# Redesigning a nanobody against a plant O-methyltransferase dimerisation domain

The target is a plant O-methyltransferase dimerisation domain-containing protein from rosids.

Target sequence: MSSTDEEDKQAQQYAMQLVSSSVLPMALKAATVLGVLEIIHRAGSGALISPSQIASQLPNLTNPNAPLILDRILRLLASHSILTCSLVTDHGNVVRLYGLAPVAKYFIRNNDGASLSPMLEFSHDKAITDMW

Starting nanobody, numbered sequentially like the target: QVQLVESGGGLAKPGGSLRLSCVATGTEVYGHIAGWYRQAPGKDRELVAEISSYDGPKYADSVKGRFTISRDDAKNAVYLQMSDLKSEDTAVYYCNIRQKIILDGKVKEYDYWGQGTRVTVSS

Structure prediction before any mutation:
Amino acid sequence: MSSTDEEDKQAQQYAMQLVSSSVLPMALKAATVLGVLEIIHRAGSGALISPSQIASQLPNLTNPNAPLILDRILRLLASHSILTCSLVTDHGNVVRLYGLAPVAKYFIRNNDGASLSPMLEFSHDKAITDMW
Amino acid sequence: QVQLVESGGGLAKPGGSLRLSCVATGTEVYGHIAGWYRQAPGKDRELVAEISSYDGPKYADSVKGRFTISRDDAKNAVYLQMSDLKSEDTAVYYCNIRQKIILDGKVKEYDYWGQGTRVTVSS
Repeated sequence: MSSTDEEDKQAQQYAMQLVSSSVLPMALKAATVLGVLEIIHRAGSGALISPSQIASQLPNLTNPNAPLILDRILRLLASHSILTCSLVTDHGNVVRLYGLAPVAKYFIRNNDGASLSPMLEFSHDKAITDMW
Repeated sequence: QVQLVESGGGLAKPGGSLRLSCVATGTEVYGHIAGWYRQAPGKDRELVAEISSYDGPKYADSVKGRFTISRDDAKNAVYLQMSDLKSEDTAVYYCNIRQKIILDGKVKEYDYWGQGTRVTVSS
């Protein structure tokens, strides 16, 4: 193993960090704009809901792959403890179900009025601008 | 195949403390509503405390300030720390996990219960 191999590995790791650094805020922005967190919240305390059921409540949704695309967003949010993720077996298939984690309340515009969604949109735009 | 096994009950004096534990198998506590209920002789089962990932803990008025519900997702367990025990707290305590699943336009609700653990508070 040469030092060049280790340098390439470090550069690859750094490149992956750069790609990943904006993915979570963008996924959270997408969920916030689409109203996904509100849909889960309206399902009630402790409710776990499937991506296809969430997708069915989204306005202007015509893409037949929307539940699959949504599931990818939801899985990312769950991996960062913004959502919870539970697995159930339905008709022999494993289905992912999602609920809210405590931090999600700060991105919901319901009831109390206060939300971090505007700050997230502003911070995201500034971070992108600062990179270029 | 869900099983909830309670432990930690027993005899206590007024003003004393007990800690109830509930270990779940066949399901995760994480993501669901976990709670403790109790049933005194001749009375209906009543909610004592519950906790979920989003809403945090909620308590019956009769135990607020004296009992604390918590969970340990790594041990898949739910706890009830009971302090300042009173004779009115004498009951069988049951662990509960409630699942509300919304799938294919259907709402499916499941309740899982443990066998109960006896708490007796006597002078």

Every structure and every effect on binding here is a computational prediction, not a measurement.

## Mutant 1: Y54L and I102T

The binder's Tyr54, in CDR2, rests against the target's His41, Leu100, Ala104 and Lys105. Its Ile102, in CDR3, touches the target's Ala43, Ile49 and Gln53 and makes backbone hydrogen bonds with Leu48 and Ser50.

After Y54L and I102T, the predicted affinity is far lower, and the starting design stays. The binder no longer has a reliable placement on the target. Both changes shrink a side chain and probably sacrifice packing, but their effects cannot be separated.

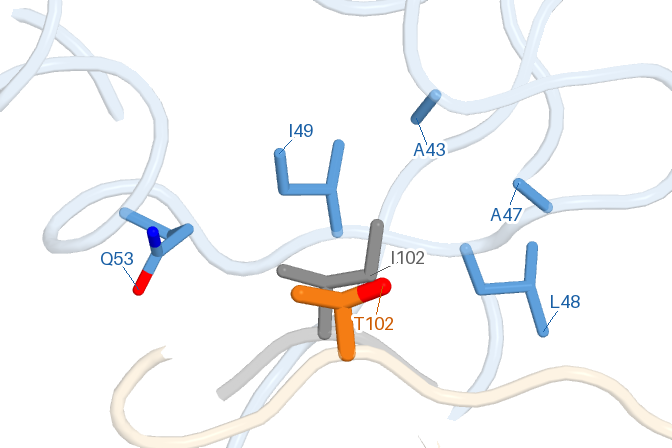
I102T near the target's Ala43, Ala47, Leu48, Ile49 and Gln53, with the old side chain gray, the new one orange and target residues blue. These views use one predicted model apiece and draw its polar contacts as dashes; a bond that most other predictions lack is treated as absent in the text.

## Mutant 2: K106R

The binder's Lys106, in CDR3, has no lasting contact with the target. The K106R variant is predicted to be inconsequential and is not kept. Arginine forms a salt bridge with the target's Asp90, but an exposed charge pair may gain little over contact with water.

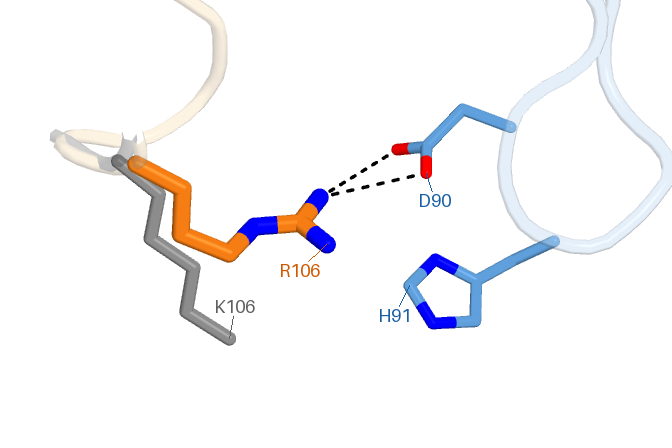
K106R with the target's Asp90 and His91.

## Mutant 3: G31N

Gly31, in the binder's CDR1, only grazes the target's Gly46, Leu48, Thr84 and Ser86. Once G31N is in the sequence, affinity is expected to be higher, making this the best design so far.

Asparagine lies against the target's Leu48 and hydrogen-bonds to Ser86. The binder's Gln99 also gains contact with Leu48, while its His32 loses it. A compact amide probably suits this spot because it offers both packing surface and a partner for the serine hydroxyl.

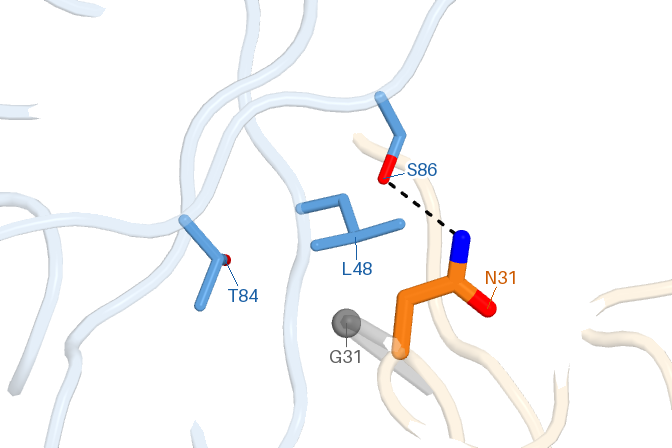
G31N with the target's Leu48, Thr84 and Ser86.

## Mutant 4: S53L

The binder's Ser53, in CDR2, brushes the target's Thr84, Leu100, Ala101 and Pro102. With S53L, the modelled binder appears to bind about as tightly, so serine stays.

Leucine settles against the target's Pro102, and the binder's Tyr54 gains a backbone hydrogen bond to the target's Lys105. There seems to be room here, but filling it brings no clear benefit.

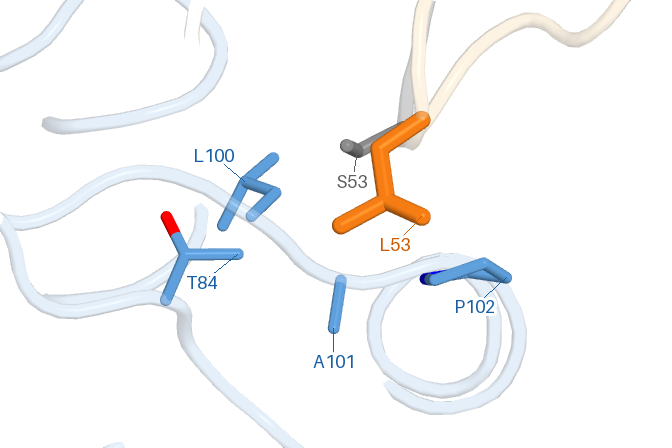
S53L with the target's Thr84, Leu100, Ala101 and Pro102.

## Mutant 5: N31T and I33Q

In CDR1, the binder's Asn31 contacts the target's Leu48 and Ser86, while its Ile33 lies against the target's Ser45 and Gly46. After N31T and I33Q, the computed affinity is lower, and both are dropped.

Threonine keeps the Ser86 hydrogen bond but trades Leu48 for the target's Thr84, and glutamine makes only faint contact. The binder's Tyr30 loses a hydrogen bond to the target's Cys85 backbone, and its Gln99 leaves Leu48. CDR1 seems less well seated, though either change could be responsible.

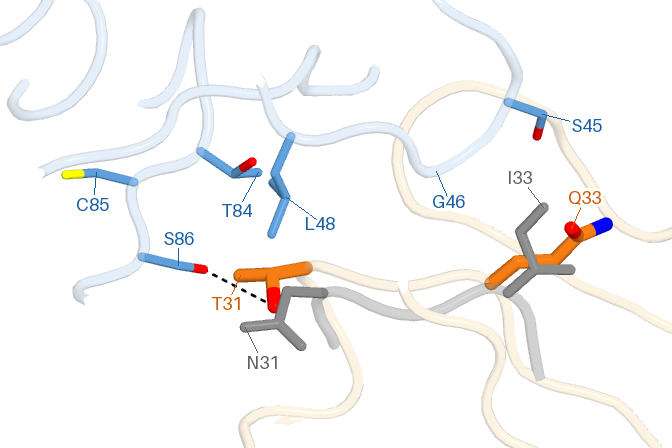
N31T and I33Q with the target's Ser45, Gly46, Leu48, Thr84, Cys85 and Ser86.

## Mutant 6: N31R and D104Y

This pair replaces the binder's Asn31, with its Leu48 and Ser86 contacts, and CDR3's Asp104, which sits near the target's similarly charged Asp90. The predicted verdict is strongly detrimental, so neither is kept.

Arginine hydrogen-bonds to the target's Ser86 and Cys85 backbone, but Leu48 packing disappears, as does the bond from the binder's Tyr30 to Cys85. Tyrosine removes the like-charge pairing yet only skims the target. The long arginine may disturb CDR1, although the tyrosine could share the blame.

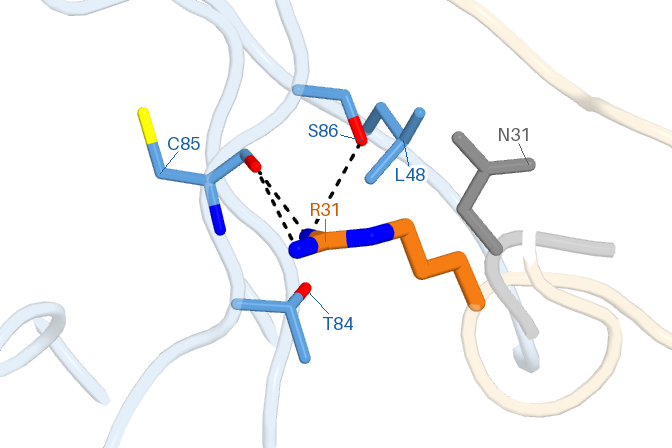
N31R with the target's Leu48, Thr84, Cys85 and Ser86.

## Mutant 7: K108R

Lys108, in the binder's CDR3, makes no consistent target contact at this stage. Once K108R is in place, predicted affinity is essentially unchanged, and lysine stays. Arginine pairs with the target's Asp90, again suggesting that a salt bridge there is worth little.

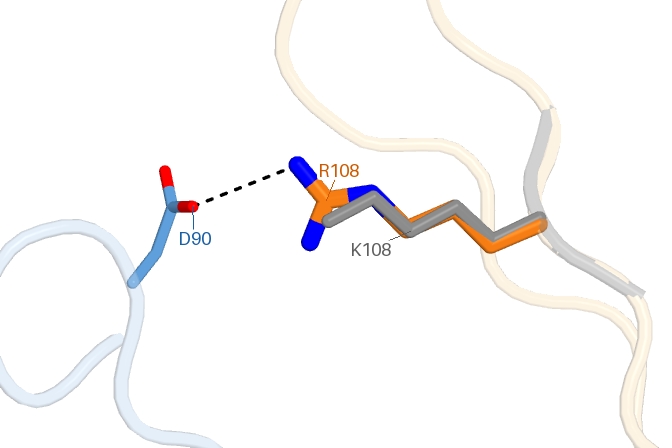
K108R with the target's Asp90.

## Mutant 8: L103Y

The binder's Leu103, in CDR3, leans on the target's Asp90. With L103Y, the binder is predicted to hold on about as tightly, and the change is left out.

Tyrosine hydrogen-bonds to Asp90 and packs against both it and the target's Val95. The new bond may merely replace one with water.

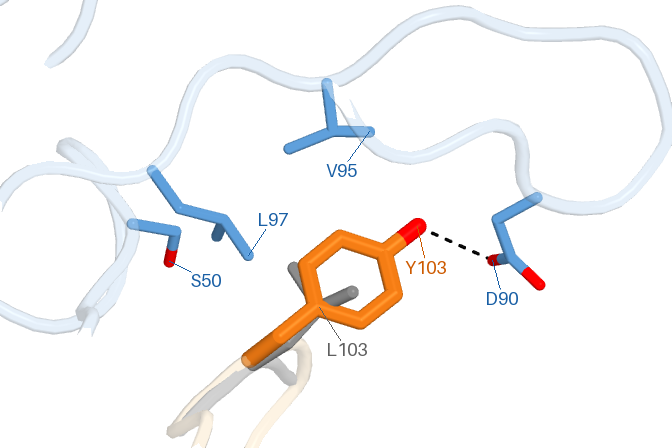
L103Y with the target's Ser50, Asp90, Val95 and Leu97.

## Mutant 9: I101R

Ile101, in the binder's CDR3, sits against the target's Leu48 and Leu97. After I101R, the predicted affinity is higher, and the change joins G31N in the best design so far.

Arginine touches the target's Val88 and Leu97, giving up Leu48, as does the binder's Gln99. The binder's Lys100 gains a backbone hydrogen bond with the target's Gly46. No new salt bridge appears, so the likelier explanation is that arginine's flexible stem covers nonpolar surface while letting the CDR3 backbone fit more closely.

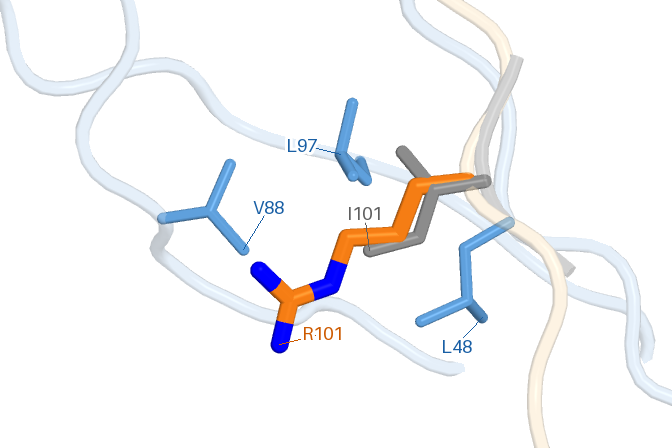
I101R with the target's Leu48, Val88 and Leu97.

## Mutant 10: I33Y and G105P

The binder's Ile33 rests on the target's Ser45 and Gly46, and CDR3's Gly105 makes a backbone hydrogen bond to the target's Gln53. Together, I33Y and G105P are predicted to be highly detrimental, and both are discarded.

No dependable binding arrangement emerges. Tyrosine may crowd the target loop, while proline restricts the backbone and lacks an amide hydrogen to donate. Either could explain the result.

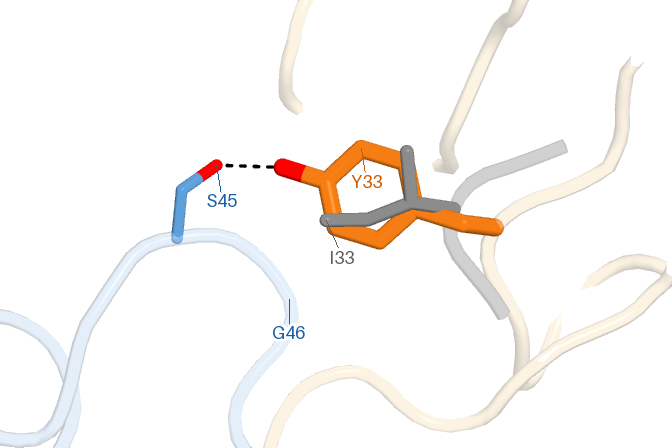
I33Y with the target's Ser45 and Gly46.

## Mutant 11: Y54D

The ring of the binder's Tyr54 covers the target's His41, Leu100, Ala104 and Lys105. Once Y54D is in the sequence, affinity is expected to be much lower, so tyrosine stays.

Aspartate abandons that patch and hydrogen-bonds to the target's Ser45. The binder's Asp55 loses its own bond to Ser45, and its Tyr30 leaves the target's Thr84. This single change suggests that the broad ring anchors CDR2, which a short, charged group cannot do.

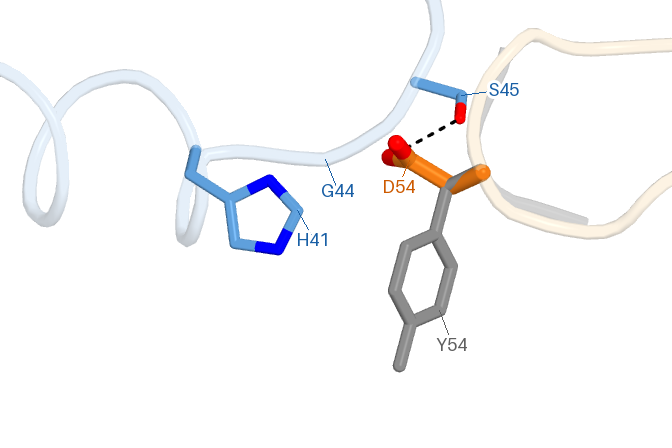
Y54D with the target's His41, Gly44 and Ser45, the old binder laid onto the new pose.

## Mutant 12: K106R

The binder's Lys106 still has no stable target contact, now in a design carrying G31N and I101R. With K106R, modelled binding appears about as tight, and lysine is retained. This time arginine finds no steady partner either, so its earlier salt bridge looks incidental.

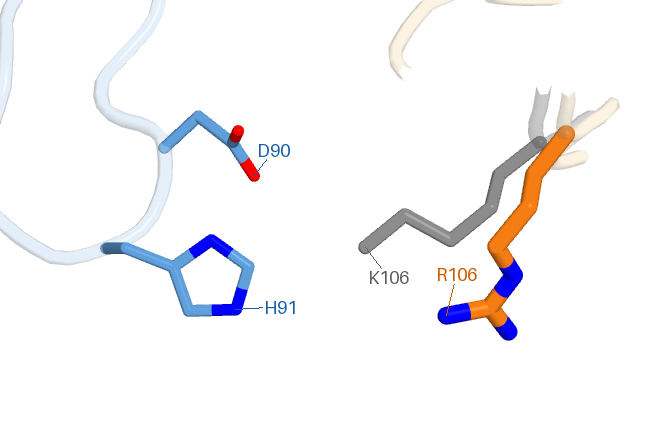
K106R alongside the target's Asp90 and His91.

## Mutant 13: I33V and R98Y

The binder's Ile33 touches the target's Ser45 and Gly46, whereas Arg98, in CDR3, has no persistent target contact. After I33V and R98Y, the computed affinity is higher, and both enter the best design so far.

Valine keeps the Ser45 contact, and tyrosine lightly touches Ser45 and Gly46. The binder's Leu103 gains the target's Leu97, while its Asp55 loses the hydrogen bond to Ser45. The pair may fit better around this target loop, but the contacts do not clearly explain the gain, and neither change can be credited alone.

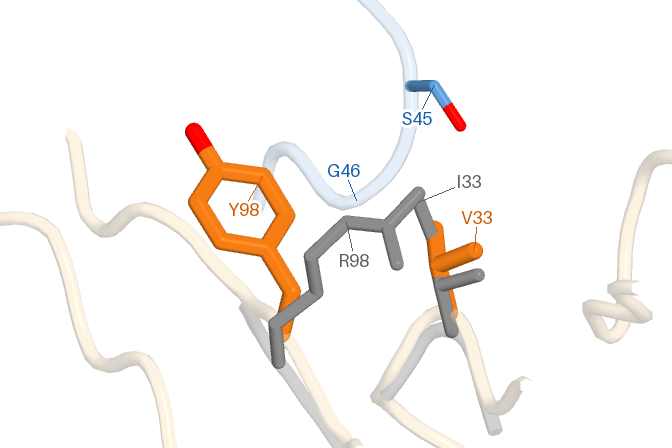
I33V and R98Y with the target's Ser45 and Gly46.

## Mutant 14: N31I

The binder's Asn31 lies on the target's Leu48 and hydrogen-bonds to Ser86. The predicted verdict on N31I is severely detrimental, so asparagine stays.

Isoleucine makes no lasting contact. The binder's Tyr30 loses its bond to the target's Cys85, and its Val33 leaves the target's Ser45. New contacts from the binder's His32 to the target's Leu48, and from its Ser53 to the target's Leu100 backbone, do not compensate. The site probably needs both asparagine's shape and its polarity, since the threonine and arginine mutants kept the Ser86 bond and still fared worse.

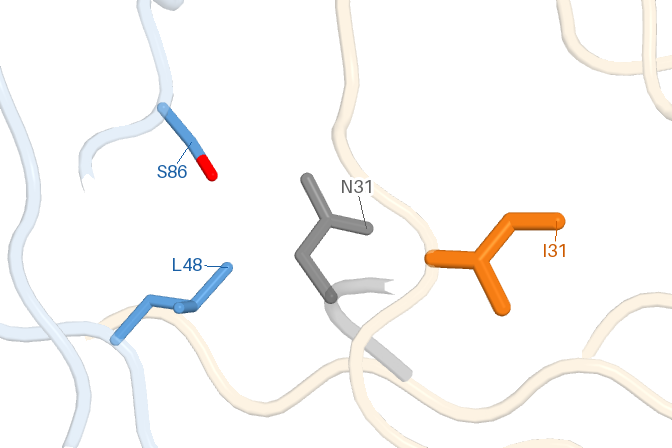
N31I with the target's Leu48 and Ser86.

## Mutant 15: R101Y

The binder's Arg101 lies across the target's Val88 and Leu97. Once R101Y is in the sequence, predicted affinity is far lower, and arginine stays.

Tyrosine keeps both contacts and adds the target's Leu48, but the binder's Leu103 loses the target's Val95 and Leu97. The rigid ring may displace its neighbour in a way that neither isoleucine nor arginine does.

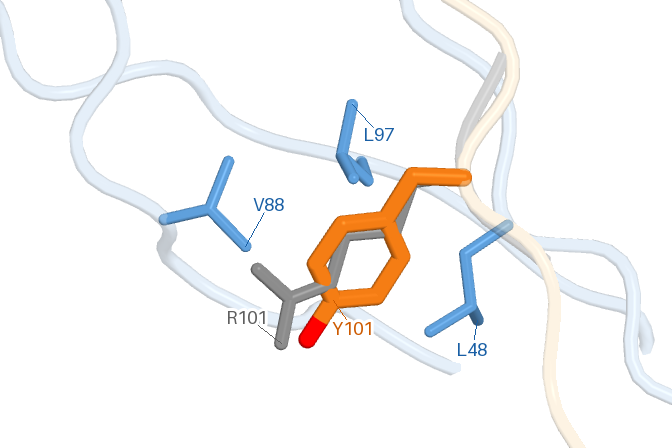
R101Y with the target's Leu48, Val88 and Leu97.

## What this target wants from a binder

The best design overall carries G31N, I33V, R98Y and I101R. It is predicted to bind far better than the starting nanobody, with a confidently modelled interface.

Final sequence: QVQLVESGGGLAKPGGSLRLSCVATGTEVYNHVAGWYRQAPGKDRELVAEISSYDGPKYADSVKGRFTISRDDAKNAVYLQMSDLKSEDTAVYYCNIYQKRILDGKVKEYDYWGQGTRVTVSS

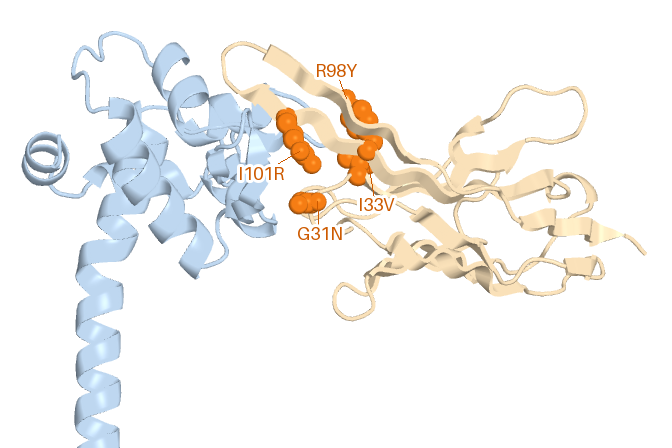
The final complex, with the target pale blue, the binder pale orange and side chains that differ from the start as orange spheres.

The predictions favor a CDR3 whose backbone pairs with the target's Gly46, Leu48 and Ser50 through the binder's Lys100 and Ile102. Alongside these, they favor a long, flexible arginine at binder position 101 over the target's Val88 and Leu97, with the binder's Leu103 free to pack beside it.

In CDR1, they favor a compact, polar asparagine at 31, reaching the target's Leu48 and Ser86, and valine at 33 when paired with tyrosine at 98. In CDR2, they favor an aromatic ring at 54 over the target's His41, Leu100, Ala104 and Lys105.

The clearest things to avoid, by these predictions, are isoleucine at binder position 31, aspartate at 54 and tyrosine at 101. Threonine at 102, proline at 105 and glutamine or tyrosine at 33 are suspect, but appear only in pairs. Extra contacts with the target's Asp90 or Pro102 bring little predicted gain.